# Side-chain changes in a minibinder against a flavin reductase-like protein

The site on this flavin reductase-like domain-containing protein posed a mixed chemical problem. Aromatic and aliphatic groups lay among hydroxyls, charges and exposed backbone, so a 64-residue minibinder had to cover nonpolar surface while satisfying the polar groups beside it. All structures and outcomes were computed rather than measured, each effect coming from a comparison of predicted interfaces.

Target sequence: MRKNFGAKPFTYPQPVFIIAAYDENGTPNAMNAAWGGISEMHEISICISEGHKTTANILKRKAFTVSMAEVGQVVACDYVGIVSGNKVSDKFARAGFHATRSEFVDAPLIDELSVVLECKLKDYNPETCILRGEIINVSVDERVLDENGKVDVSKVSPVIFDPFNNDYLEVGKKVGNAFSDGKRLK

Starting binder sequence: QESELYKDLKKDFMKAPGATEEDFKEAYKEVLEEFGLTEEEASIEGNIYDPLMRKELRRKRRER

In silico complex, binder last:
Amino acid sequence: MRKNFGAKPFTYPQPVFIIAAYDENGTPNAMNAAWGGISEMHEISICISEGHKTTANILKRKAFTVSMAEVGQVVACDYVGIVSGNKVSDKFARAGFHATRSEFVDAPLIDELSVVLECKLKDYNPETCILRGEIINVSVDERVLDENGKVDVSKVSPVIFDPFNNDYLEVGKKVGNAFSDGKRLK
Amino acid sequence: QESELYKDLKKDFMKAPGATEEDFKEAYKEVLEEFGLTEEEASIEGNIYDPLMRKELRRKRRER
Repeated sequence: MRKNFGAKPFTYPQPVFIIAAYDENGTPNAMNAAWGGISEMHEISICISEGHKTTANILKRKAFTVSMAEVGQVVACDYVGIVSGNKVSDKFARAGFHATRSEFVDAPLIDELSVVLECKLKDYNPETCILRGEIINVSVDERVLDENGKVDVSKVSPVIFDPFNNDYLEVGKKVGNAFSDGKRLK
Repeated sequence: QESELYKDLKKDFMKAPGATEEDFKEAYKEVLEEFGLTEEEASIEGNIYDPLMRKELRRKRRER
């Protein structure tokens, strides 16, 4: 028997993206977001509100970074989402984040988060609230690489957003091989 | 007491000709119920649902 929940944005798992940009003074700011993903080979699309300080910063700087929230940083990643950069100008530092300037775009890397997309602004549509970024570079902290230089997702420890319960969850273990396991049914 | 997000959402809603505060209050209540948010959660400026709330309020305004 099925229960009907109506029209809800109930997709799971959802990412938790941490979006960062410099303000007019070069001070880093960040926010979180879940409603987005890859929309073209070198493009990320994310639904964000027009009224956020980070959105304004992106529109001026034409650049931003998108990092993956991590289990070990869940408090900081939630803090930047629940505090307005318009009211707390130093919320980035208060979250415990440290910034390194990107070599590829005019935007800050978050030192505490290991995987980052370094983006230039393609556009922002205030009617749809869709931010589109061109991915110029992806950088990954060496601490989450295995001995062959490949990303080890278990070392990244990414956070998942659960919109059914408004919880942050961790990623579970590997359960199969994409492009392969289905061959068992051929 | 009205949060800054509530005021901003109301301002955005009221941009349409003929929109009333009564319509906004009703739509806002429906949105909170649809998203399963308490008033406290929904008042947090920059909450993860903010952009979806804004767009849903615009949709409900158009339906009236």

Each variant was made from, and compared with, the best design so far, called the working design.

## Asn47Gln

Binder loop residue Asn47, which grazed target Gly81, was lengthened to glutamine. With Asn47Gln installed, the design was predicted to be a superior binder, and the change was kept. Gln47 also only grazed Gly81, so the contacts did not explain the gain.

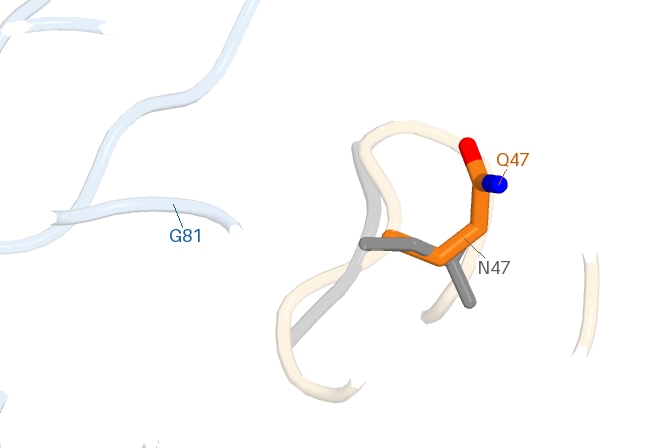
Asn47Gln beside target Gly81, with the old side chain gray, the new one orange and the target blue. In every panel, a dashed line is a polar contact in that particular model; only those that persist from model to model count as bonds in the text.

## Asp50Ala

Alanine replaced Asp50 in the binder's fourth helix, where it had hydrogen-bonded to target Ser49. The variant underperformed the working design in predicted binding. Ala50 scarcely reached Ser49, and the lost bond probably outweighed a new backbone bond between binder Gly46 and target Gly81.

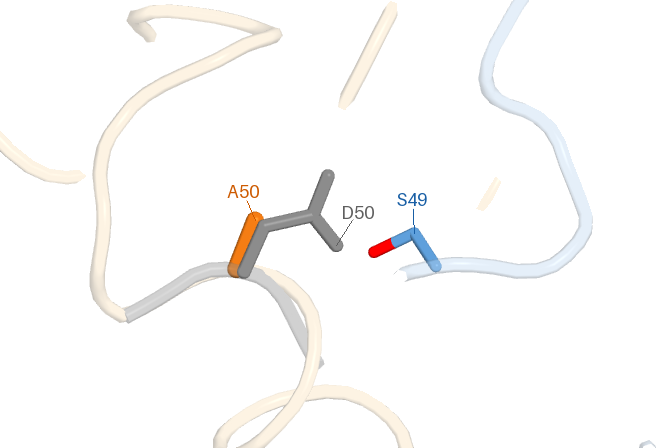
Asp50Ala with target Ser49.

## Leu52His

Leu52, on the same helix, rested against target Pro9 and Trp35 and was changed to histidine. Predicted binding strength shrank sharply. The binder could no longer be placed reliably, perhaps because a polar ring suited this nonpolar patch poorly.

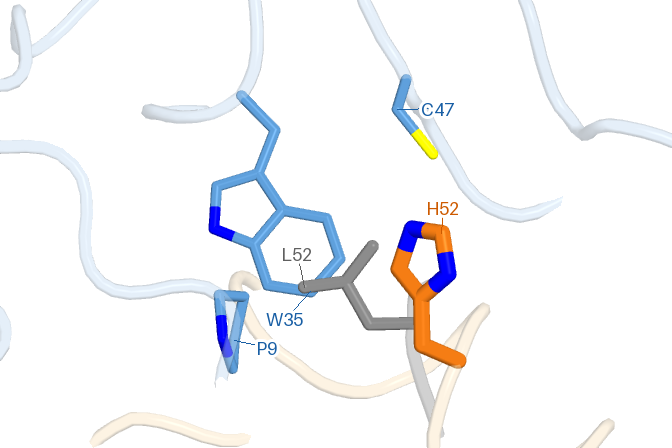
Leu52His with target Pro9, Trp35 and Cys47.

## Ile44Val and Glu45Asp

Two binder loop residues were shortened together: Ile44, which touched target Ile82, and Glu45, which hydrogen-bonded to target Ser84. The pair appeared highly beneficial to modelled binding and entered the working design.

Val44 still touched Ile82. Asp45 lay against target Val83 and Ser84 and formed a salt bridge with Lys87, while the backbones of binder Asp45 and Gly46 both bonded to that of Ile82. The loop seemingly settled closer to the target, although this variant alone could not apportion the credit.

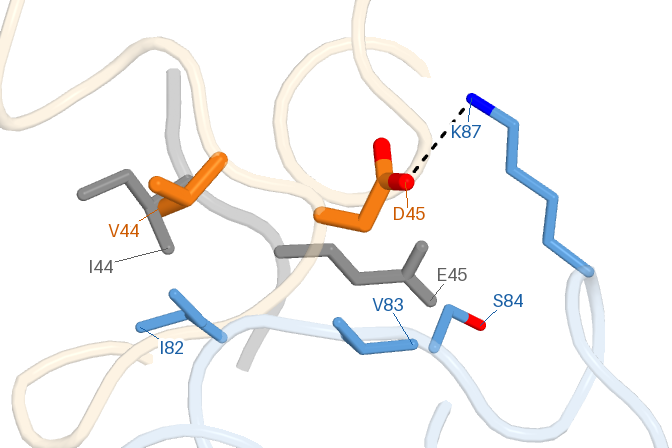
Ile44Val and Glu45Asp with target Ile82, Val83, Ser84 and Lys87.

## Arg54Ala

Arg54, a second hydrogen-bond partner for target Ser49 on the binder's fourth helix, was cut back to alanine. The variant was dropped for weaker predicted binding. Ala54 made no lasting contact, and binder Asp50 also lost its bond to Ser49, suggesting that the arginine supported a small polar network.

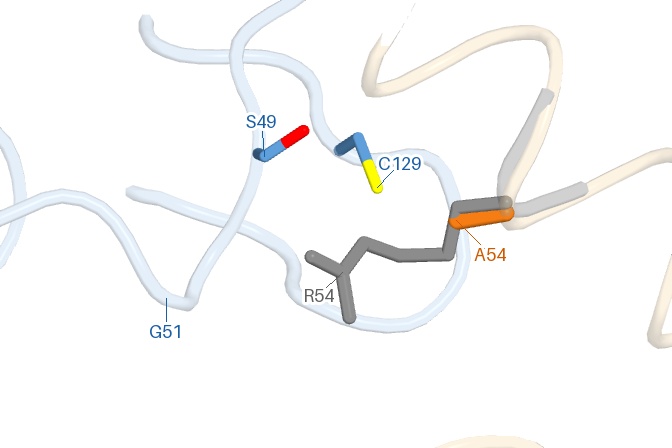
Arg54Ala with target Ser49, Gly51 and Cys129.

## Ile48Gln

Glutamine replaced binder loop residue Ile48, which lay against target Ala33, Ala34 and Phe161 and bonded through its backbone to Trp35. With this change, the design was predicted to be an inferior binder. Gln48 kept the Trp35 and Phe161 contacts and added a hydrogen bond to target Tyr168, but left both alanines. The new bond apparently could not repay the lost nonpolar packing.

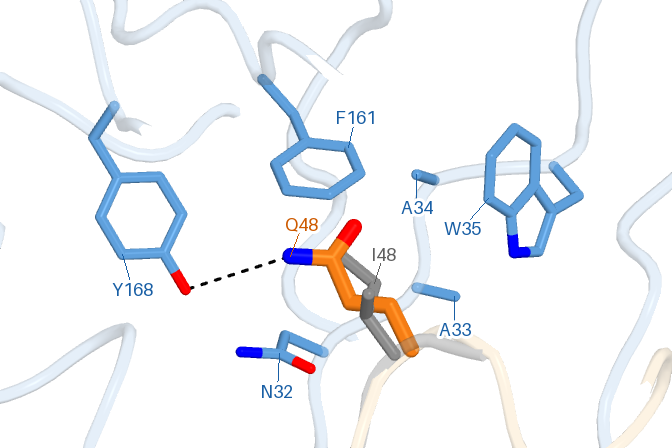
Ile48Gln with target Asn32, Ala33, Ala34, Trp35, Phe161 and Tyr168.

## Asp50Tyr

Binder Asp50, by now hydrogen-bonded to both target Ser49 and His52, became tyrosine. This binder fell far short of the working design in predicted binding. Tyr50 touched both residues without bonding to either, and binder Arg58 lost its bond to the backbone of target Glu127, although binder Arg54 gained a salt bridge to target Glu50. As with alanine, losing the carboxylate's hydrogen bonding was a likely cause, perhaps compounded here by bulk.

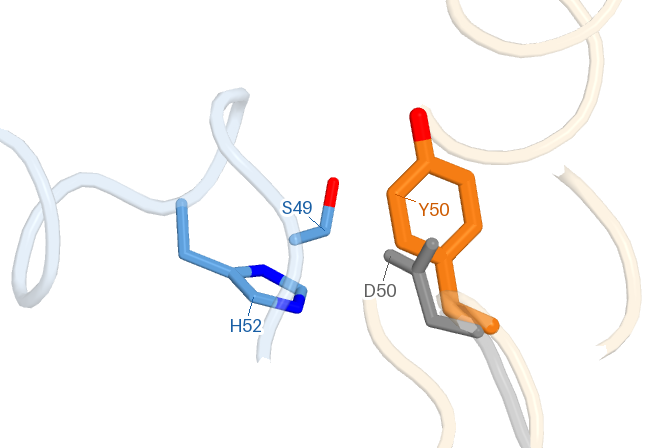
Asp50Tyr with target Ser49 and His52.

## Glu4Val

Glu4, in the binder's first helix, leaned on target Ser84 and Lys87 and was exchanged for valine. Predicted binding strength persisted at about the same level, and Glu4 was retained. Val4 touched the same residues, suggesting that the charge mattered little.

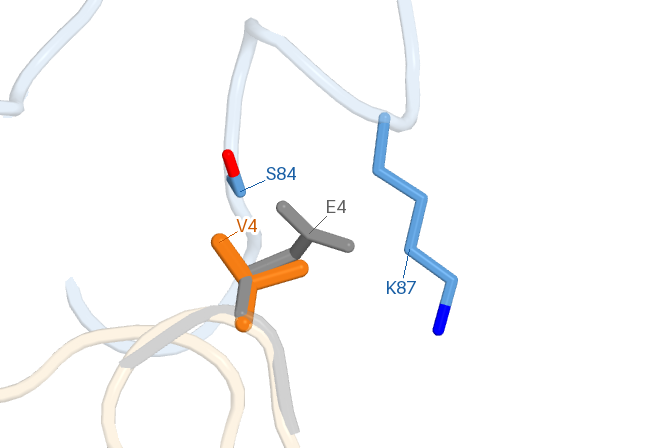
Glu4Val with target Ser84 and Lys87.

## Asp45Glu

Binder Asp45, which engaged target Ile82, Val83, Ser84 and Lys87, was returned to glutamate. The reversal appeared detrimental to computed binding. Glu45 merely brushed Ile82, and binder Gly46 lost its backbone bond to that residue. Because the charge was unchanged, the extra methylene probably unseated the loop, implying that Asp45 had contributed to the earlier paired gain.

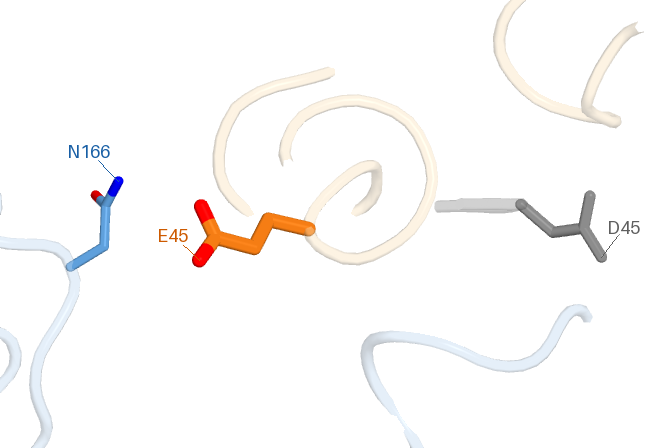
Asp45Glu with target Asn166, the old binder laid onto the new pose.

## Gly46Arg and Leu52Met

Arginine replaced binder Gly46, a backbone partner of target Ile82, while methionine replaced Leu52 against target Pro9 and Trp35. The variant was discarded, being predicted to bind less well. Arg46 only skimmed target Gly81, Met52 kept Trp35 alone, and binder Asp45 lost its hold on target Val83, Ser84 and Lys87. Either the rearranged loop or the reduced packing could have been responsible.

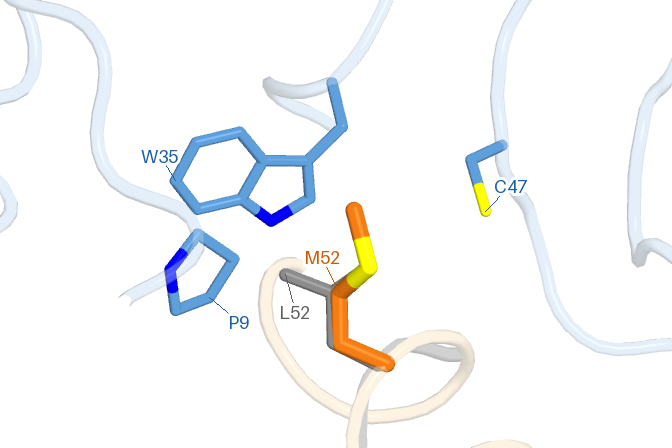
Leu52Met with target Pro9, Trp35 and Cys47.

## Glu34Asp

Glu34, in the binder's second helix, bonded through its backbone to target Lys8 and was shortened to aspartate. With Glu34Asp installed, the design was predicted to be a roughly equivalent binder, and the change was not adopted. The bond survived, presumably because it did not involve the binder's side chain.

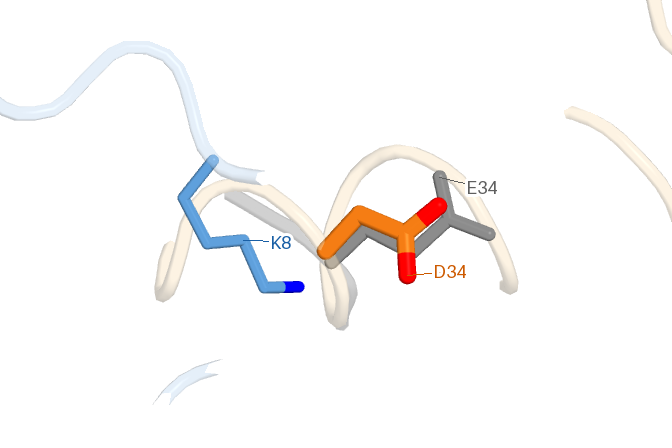
Glu34Asp with target Lys8.

## Val44Tyr

Binder Val44, resting on target Ile82, was enlarged to tyrosine. The resulting binder trailed the working design in modelled binding. Tyr44 still met Ile82, but neighbouring Asp45 lost its backbone bond to that residue and its contact with target Val83, suggesting that the ring displaced the loop.

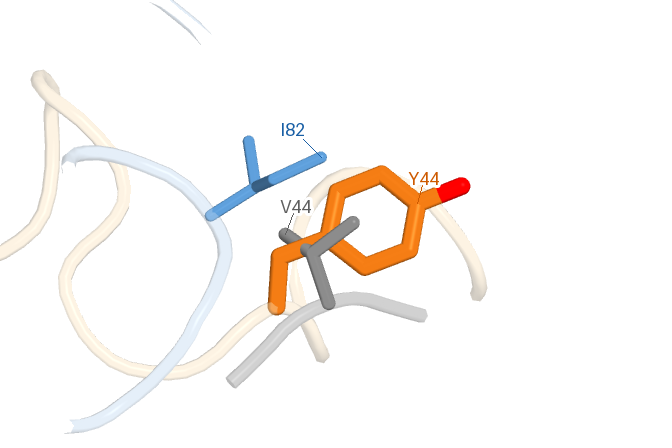
Val44Tyr with target Ile82.

## Glu4Asp and Asp45Leu

Binder Glu4 and Asp45, which both contacted target Ser84 and Lys87, became aspartate and leucine respectively. Predicted binding strength declined. Asp4 formed a salt bridge with Lys87, but Leu45 only grazed target Asn166, and binder residues 44 to 46 lost their contacts with target Ile82. The loop disruption resembled that seen with Asp45Glu, though neither change was tested alone.

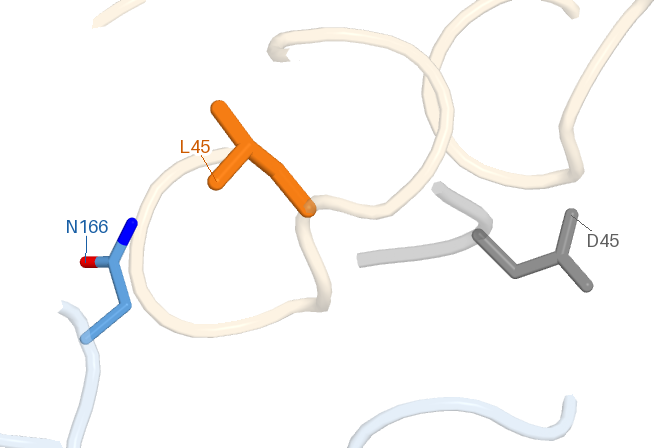
Asp45Leu with target Asn166, the old binder laid onto the new pose.

## Asp45Asn and Gln47Asn

Binder Asp45 and Gln47, then backbone-bonded to target Ile82 and Gly81 respectively, both became asparagine. The pair appeared harmful to predicted binding. Both bonds gave way to glancing contacts, and the salt bridge to target Lys87 vanished. The cost could have come from neutralising position 45, from undoing the earlier gain at 47, or from both.

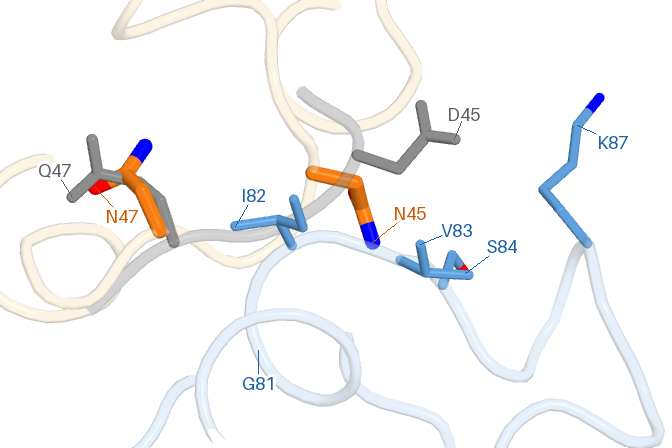
Asp45Asn and Gln47Asn with target Gly81, Ile82, Val83, Ser84 and Lys87.

## Pro51Trp

Pro51, early in the binder's fourth helix, nestled against target Cys47, Ile48 and Cys129 and was replaced by tryptophan. The variant was rejected, with far weaker predicted binding. Trp51 additionally reached target Trp35 and Ser49, but binder Glu34, Ile48 and Arg54 lost their hydrogen bonds to the target. The indole was probably accommodated at the expense of the surrounding interface.

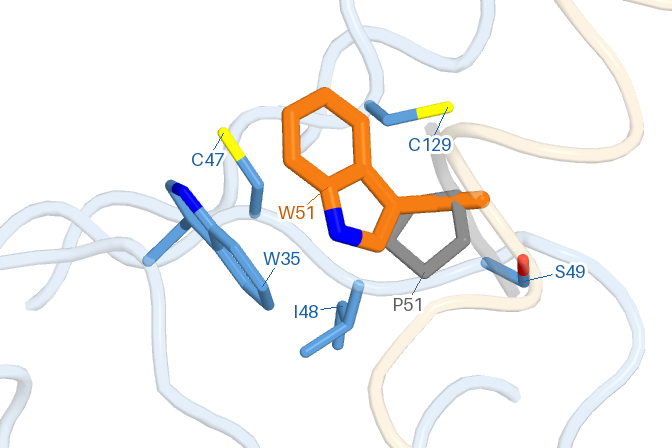
Pro51Trp with target Trp35, Cys47, Ile48, Ser49 and Cys129.

## Pro51Val

The same proline, seated against the target's Cys47, Ile48 and Cys129, was next changed to valine. With Pro51Val installed, the design was predicted to be a poorer binder. Val51 kept these contacts and added target Ser49, so lost packing was no explanation. Both replacements may have sacrificed proline's backbone rigidity near the start of the helix.

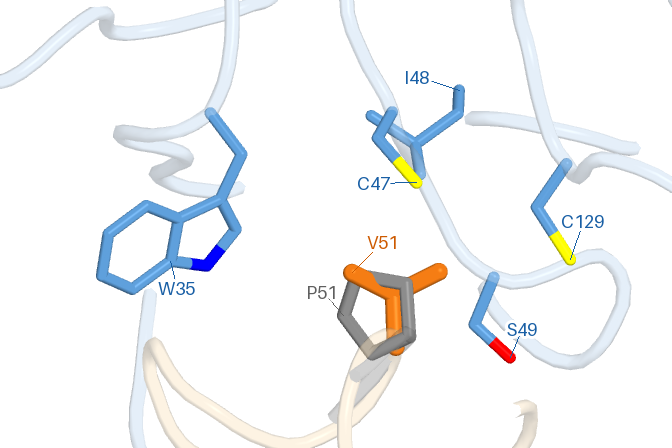
Pro51Val with target Trp35, Cys47, Ile48, Ser49 and Cys129.

## Asp50Gln and Leu52Tyr

Glutamine replaced binder Asp50, the partner of target Ser49 and His52, and tyrosine replaced Leu52 over target Pro9 and Trp35. This binder greatly underperformed the working design in predicted binding. No dependable bound arrangement emerged. Both larger side chains may have fitted poorly, but their effects could not be separated.

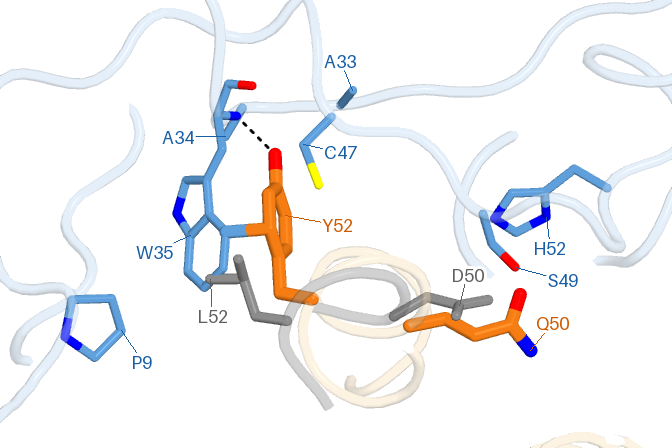
Asp50Gln and Leu52Tyr with target Pro9, Ala33, Ala34, Trp35, Cys47, Ser49 and His52.

## Gly46Asn

Binder Gly46, whose backbone bonded to that of target Ile82, became asparagine. Predicted binding strength grew, and the change was kept. Asn46 itself only brushed target Gly81, and its Ile82 bond was gone, as were the salt bridge from binder Asp45 to target Lys87 and the bond from binder Asp50 to target His52.

In exchange, Glu41 in the binder's third helix met and hydrogen-bonded to target Asn166, and Asp45 settled against Ile82. The benefit was therefore probably indirect, arising from a shift in how the binder sat.

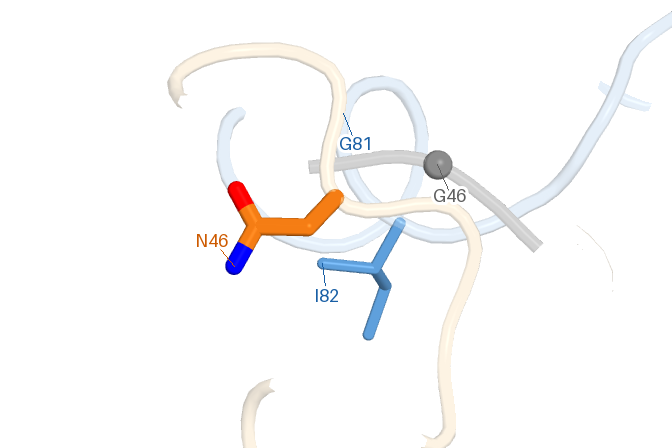
Gly46Asn with target Gly81 and Ile82.

## Ile44Val, Glu45Asp, Gly46Asn and Asn47Gln combined

The best design overall carried these four adjacent loop changes. Its interface was modelled with confidence, and it was predicted to bind far better than the starting design.

Final binder sequence: QESELYKDLKKDFMKAPGATEEDFKEAYKEVLEEFGLTEEEASVDNQIYDPLMRKELRRKRRER

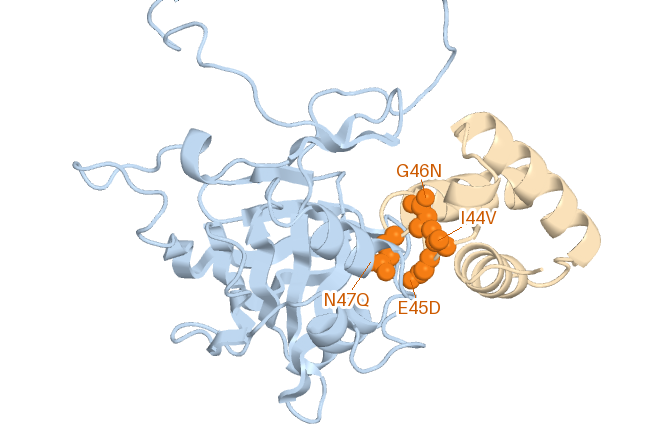
The final complex, with the target pale blue, the binder pale orange and the side chains that differ from the start as orange spheres.

The predictions favoured a closely fitted nonpolar centre: binder Ile48 against target Ala33, Ala34 and Phe161, Pro51 against Cys47 and Cys129, and Leu52 against Pro9 and Trp35. Beside it, they favoured binder Asp50 and Arg54 as hydrogen-bond partners for target Ser49. Binder Tyr49 also covered target Trp35 and Phe161, and binder Lys55 and Arg58 bonded to the target backbone from Pro126 to Thr128, but these three were never varied.

Along target Gly81 to Ser84, the preferred binder loop combined a compact Val44, a short acidic Asp45, Asn46 and the longer amide of Gln47, which in the final model bonded to the target backbone at Asn32, Val80, Gly81 and Val83. Binder positions 4 and 34 tolerated the single changes tried. The predictions argued against polar replacements at 48 and 52, bulky rings at 44, 50 and 51, a longer side chain at 45, and removal of the polar groups at 50 and 54.